Biochemist: How does a nanobody grip a surface where hydrophobic side chains lie among acidic ones, covering the former without stranding the latter away from water? That is the problem at this site on archaeal large ribosomal subunit protein uL23.

The target sequence is: MEVDRAWEVIENPHMTEQAMDMIDQENKLVLMVDLEADKNQVQDAIETLFDVTVEKVNTNITSSAKKKAFVRLSPSDDAMDLATELGMM

The starting nanobody is: QVQLQESGGGLVQAGGSLRLSCAASGFTFRFISMGWYRQAPGKEREFVAWIRRGGSTEYADSVKGRFTISRDNAKNTVYLQMNSLKPEDTAVYYCARLMVSIGTFSRYWGQGTQVTVSS

Predicted starting complex, target first:
């Protein structure tokens, strides 16, 4: 995915206590993404901008009509380290 | 804290070459993707080049084949080799990394270095 397109997909981190538990326990990042983005576009954008290997993406649409993505990283990438370096924590 | 410092800009004739450098500090450099953007007077800042921690690269169509992004993890430095420069490449060039700022994913910028290409 082109870098400019990836910036259109990725919006903001979702940082609740539950999301932080997922980083630590499940190697998952939780973030808000473009409503029109599908799972493959989310995976491509994350791999493009965050420079990680994505294992799985799940999405849902919130009551405020925004898309929440749950992004599990491959075991070769550490979601806690990435979140720290990005300034999410 | 995070600091990005660009250098290597200057005045060059069309067809010439320049090499920009971006010295990085305050983070684990080898783990972070880095890029270059540029801004011409009266225009929006635009993407130029991106390099991932593993060394894979992406380029804007306007610079493909002329510009090369690279990194040196031992020196915490990103480079932009600019060849076959054209007057339309005149801009302030900014080094960038991905970072969360004020609750959103954004680009953290250096101060920029001026590149001026004369015809």

Structural biologist: Every structure and every effect on binding we discuss is computed, not measured. Numbering runs sequentially along each chain, with no antibody scheme. Each mutant is made from the running best and compared with it.

Biochemist: What does S106G do in the nanobody's CDR3 loop?

Structural biologist: It is predicted to bind worse than the start. Glycine loosens a backbone, but neither design has a reliable placement on the target, so contacts offer no explanation.

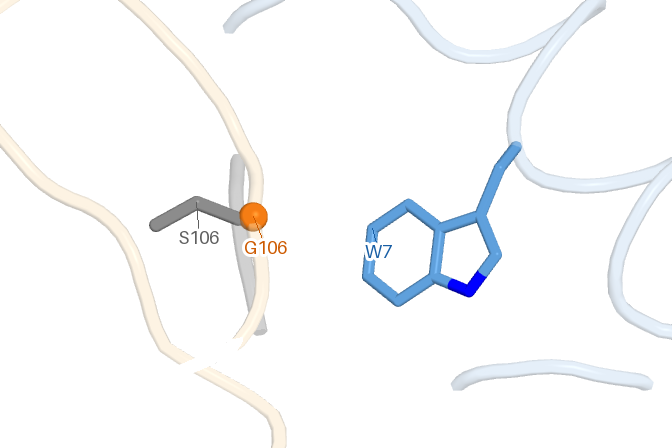
S106G near target W7, with old side chains gray, new ones orange and target residues blue. Each close-up shows one of several predicted models, with close polar atoms joined by dashes; only those that persist from model to model count as bonds in the text.

Biochemist: And F105W, next door?

Structural biologist: That mutant is also predicted to bind worse. The aromatic side chain grows, but with the binding geometry unsettled, I cannot say what it meets.

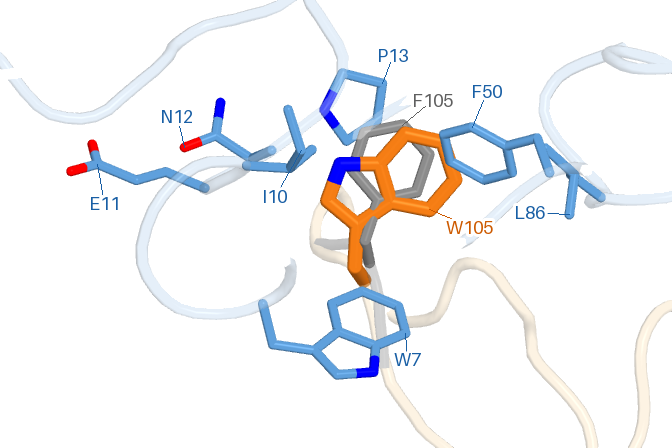
F105W with target residues including W7, P13, F50 and L86.

Biochemist: How about R53H in CDR2?

Structural biologist: Predicted binding is worse. Histidine is shorter than arginine and mostly uncharged, though the complex is too uncertain to blame either property.

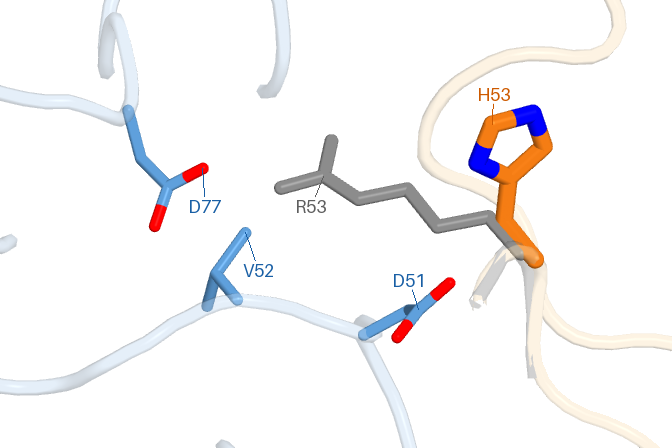
R53H with target D51, V52 and D77.

Biochemist: What comes of V100I in CDR3?

Structural biologist: It is predicted to bind worse, so the start remains the running best. Isoleucine adds just a methylene group, and again there is no trustworthy arrangement to interpret.

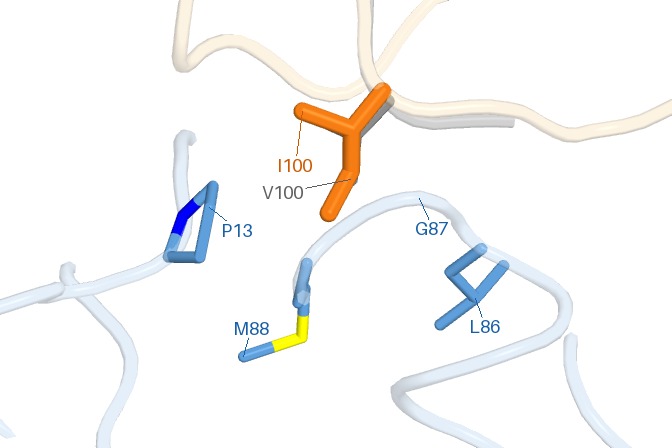
V100I with target P13, L86, G87 and M88.

Biochemist: And L98P, near the beginning of that loop?

Structural biologist: This mutant is predicted to bind far better and becomes the running best. The nanobody now takes a well-defined position, with P98 against target F50. Proline restricts its own backbone and offers a compact nonpolar ring, so it may both shape CDR3 and fit this aromatic surface.

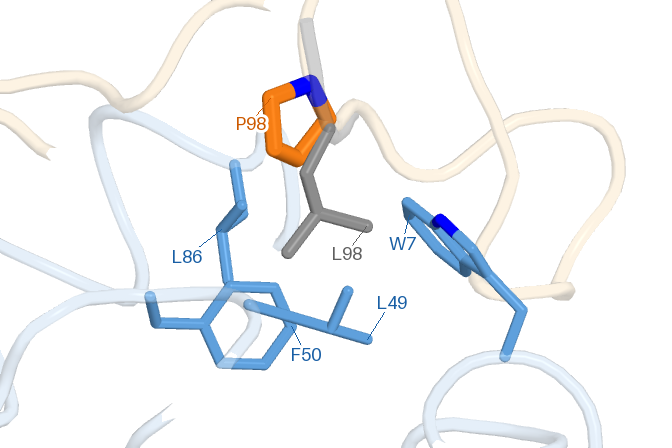
L98P with target W7, L49, F50 and L86.

Biochemist: With P98 carried forward, what does S106Y do?

Structural biologist: It is predicted to bind far worse. Serine and tyrosine alike only graze target W7. Nearby, binder T104 loses its hydrogen bond to target N12, and F105 loses contact with target E11 and M88. Other contacts form, but the bulky ring seems to disturb its neighbours while adding little itself.

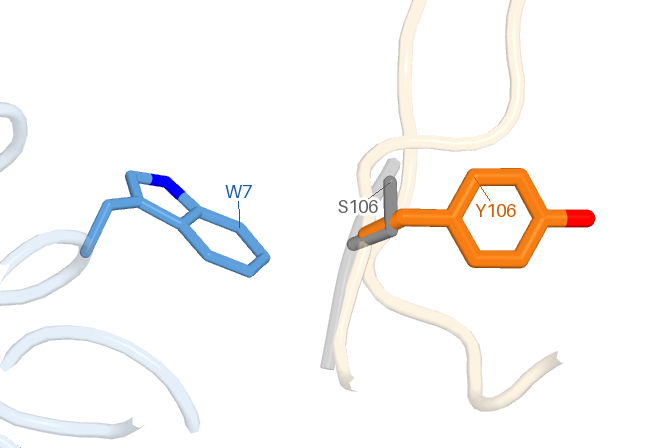
S106Y with target W7.

Biochemist: What about R53Y in CDR2?

Structural biologist: Predicted binding is essentially unchanged, and R53 stays. Arginine lies against target D51, hydrogen-bonds to its backbone and forms a salt bridge with target D77. Tyrosine loses the bridge but still touches D51, bonding through its own backbone. New contacts from binder T28 to target E85 and binder R52 to target E47 may compensate.

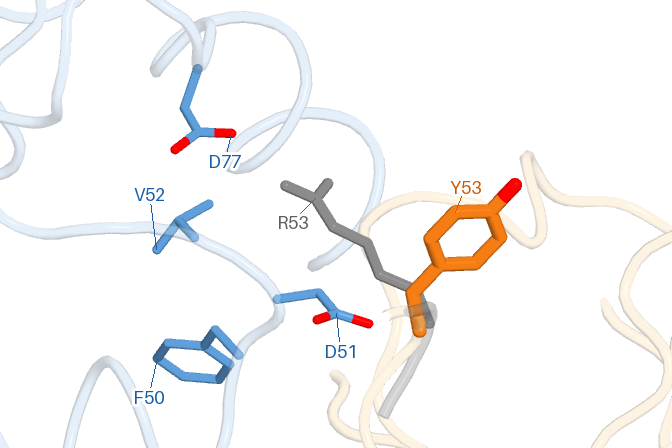
R53Y with target F50, D51, V52 and D77.

Biochemist: And E58D, further along CDR2?

Structural biologist: It is predicted to bind better, making L98P+E58D the running best. The shorter acid still rests on target V3 but gives up a hydrogen bond to that residue's backbone, while binder W50 gains one to the backbone of target L49. Perhaps the shorter reach lets W50 settle more favorably.

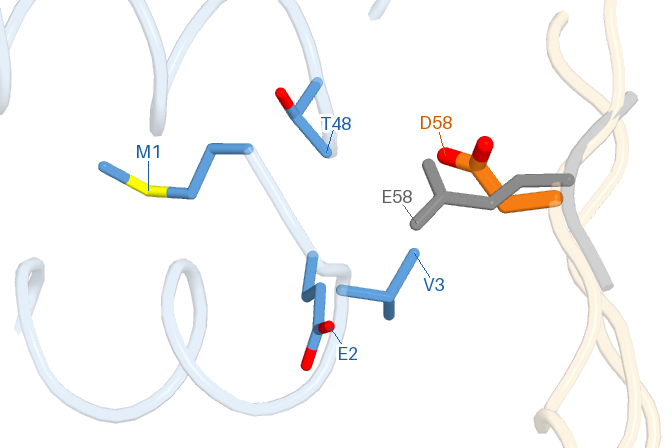
E58D with target M1, E2, V3 and T48.

Biochemist: How does S33F in CDR1 fare?

Structural biologist: Much worse binding is predicted. Serine hydrogen-bonds to the backbone of target L49, and phenylalanine trades that for nonpolar contact with L49 and F50. Meanwhile binder Y37 loses its bond to target W7, W50 its packing against target L49, and P98 its contact with target F50. The ring probably displaces groups that already fit.

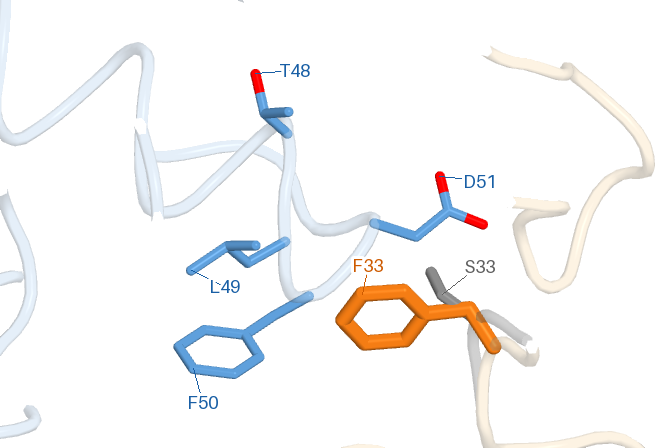
S33F with target T48, L49, F50 and D51.

Biochemist: What happens with G54K in CDR2?

Structural biologist: The mutant is predicted to bind better, so the running best is now L98P+E58D+G54K. Its backbone keeps the hydrogen bond to target D51, and the new side chain lies against that residue. A positive charge plausibly suits this acidic spot, although no salt bridge appears. Elsewhere, binder F31 gains contact with target E85, and binder F47 leaves target D4.

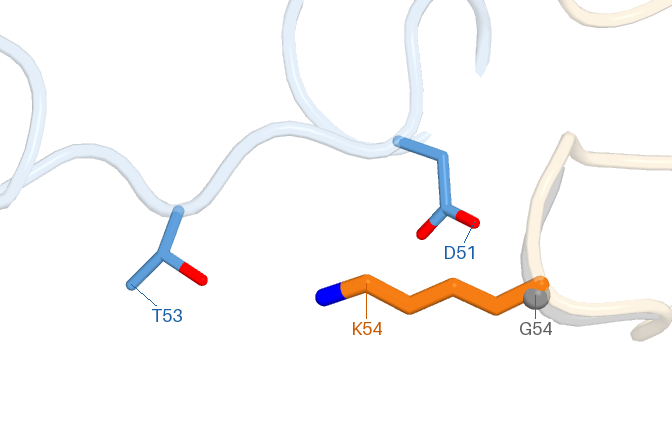
G54K with target D51 and T53.

Biochemist: And T28R in CDR1?

Structural biologist: It is predicted to bind about equally well, and T28 is retained. Threonine hydrogen-bonds to target E85 through backbone and side chain. Arginine instead leans on E85 and forms salt bridges with it and target D81, while binder F31 loses its E85 contact. Salt bridges compete with water, which may make this an even exchange.

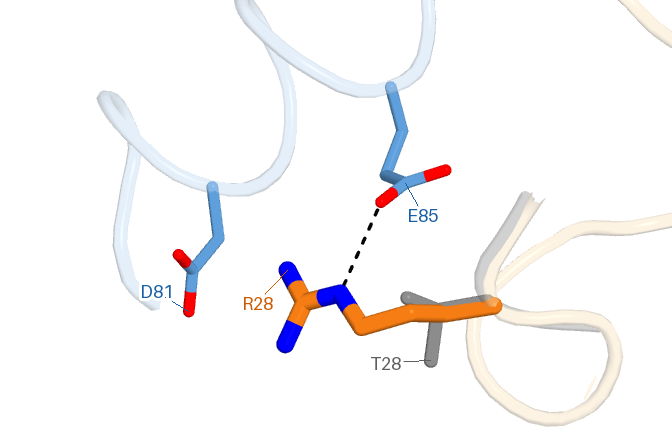
T28R with target D81 and E85.

Biochemist: Back in CDR3, what does V100Y do?

Structural biologist: It is predicted to bind far worse. Both residues touch target P13 and share a backbone hydrogen bond with target L86, and tyrosine also reaches target M15, G87 and M88. However, binder W50 loses its contact with target W7 and its bond to L49, and binder G103 loses its bond to target N12. Accommodating the ring may cost more elsewhere than it earns locally.

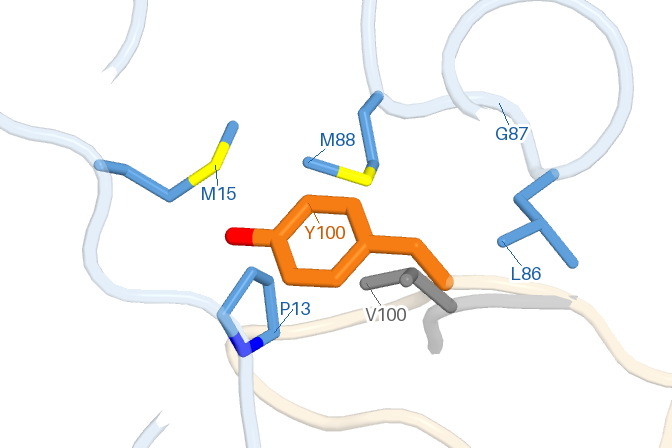
V100Y with target P13, M15, L86, G87 and M88.

Biochemist: How about G103I in the same loop?

Structural biologist: Here too, predicted binding is far worse. The backbone hydrogen bond to target N12 survives and contacts are even added elsewhere, so they do not explain it. Possibly the loop needs a backbone shape that is easy for glycine and strained for isoleucine.

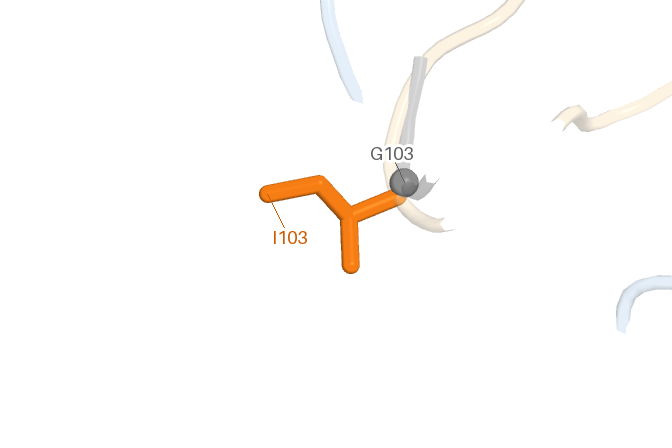
G103I, with no target residue near enough to be drawn.

Biochemist: What is the effect of F105Y?

Structural biologist: The mutant is predicted to bind much worse. F105 nestles among target I10, E11, N12, P13, L31 and M88, pairing its backbone with that of E11. Tyrosine keeps all this and adds target L86, but binder T28 and Y37 lose their hydrogen bonds to target E85 and W7, respectively. I suspect the hydroxyl fits poorly in this largely nonpolar pocket and shifts the nanobody.

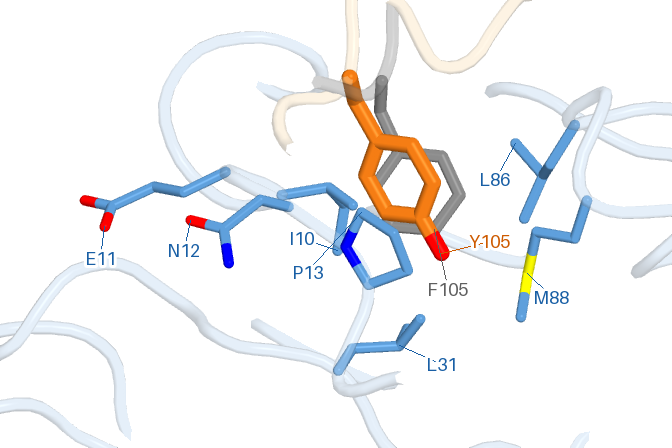
F105Y with target I10, E11, N12, P13, L31, L86 and M88.

Biochemist: And R53Y, now with D58 and K54 present?

Structural biologist: In this background it is predicted to bind far worse. As before, tyrosine stays against target D51 and loses the salt bridge to D77, but now binder F31 also loses contact with target E85. Those differences hardly account for so large a drop. The substitution's effect depends on its background, and we cannot tell whether D58, K54 or both are responsible.

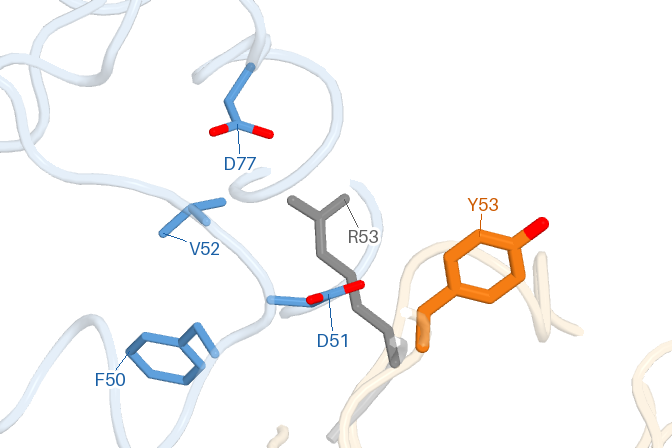
R53Y with target F50, D51, V52 and D77.

Biochemist: What does F105H do?

Structural biologist: Far worse binding is predicted. Histidine holds no consistent contact with the target, giving up both the pocket and the backbone pairing. Target E85 also changes partners, from binder T28 and F31 to S33, suggesting that the nanobody moves. A smaller, more polar ring probably cannot anchor the loop.

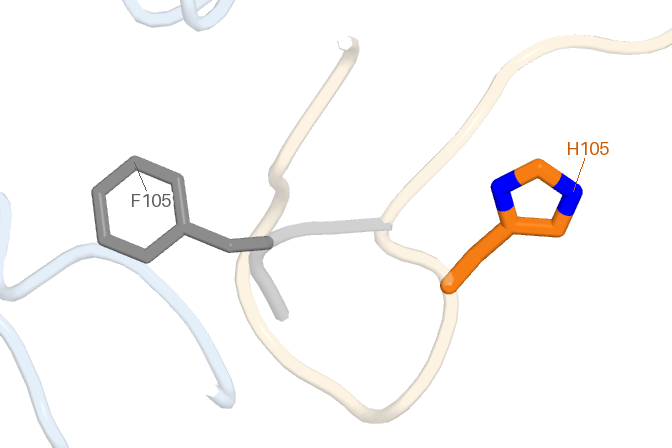
F105H, with the old binder laid onto the new pose and no target residue near enough to be drawn.

Biochemist: Which design comes out best overall?

Structural biologist: L98P+E58D+G54K, which is predicted to bind far better than the start and has a confidently modelled interface.

Its sequence is: QVQLQESGGGLVQAGGSLRLSCAASGFTFRFISMGWYRQAPGKEREFVAWIRRKGSTDYADSVKGRFTISRDNAKNTVYLQMNSLKPEDTAVYYCARPMVSIGTFSRYWGQGTQVTVSS

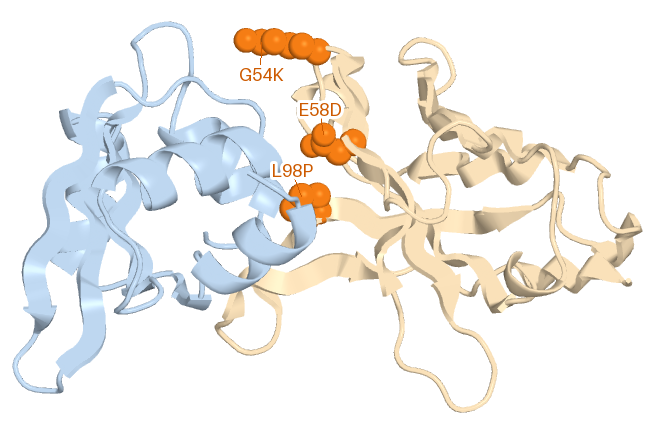
The whole final complex, with the target pale blue, the binder pale orange and the side chains of L98P+E58D+G54K as orange spheres.

Biochemist: So what does this target want from a binder?

Structural biologist: The predictions favor a closely fitted, nonpolar grip from CDR3. Proline at binder position 98, the substitution with the largest gain, sits against target W7 and F50. Valine at 100 meets target P13, and phenylalanine at 105 fills the pocket around target P13, L31 and M88. Binder G103 and T104 hydrogen-bond to target N12. Outside that loop, binder W50 covers target V3, W7 and L49, and framework Y37 bonds to W7, though no mutant tests W50, Y37 or T104 directly.

At the acidic positions, they favor binder R53 and K54 beside target D51, with R53 reaching D77, and either threonine or arginine at binder 28 facing target E85. Aspartate is preferred to glutamate at binder 58, and a small hydrogen-bonding serine at 33 suits the backbone of target L49.

They argue against extra bulk at binder 33, 100 and 103, against glycine or tyrosine at 106, and against replacing R53 or swapping F105 for another aromatic residue. A larger side chain can touch more of this target and still be predicted to bind worse, so favor those that leave the surrounding packing and hydrogen bonds in place.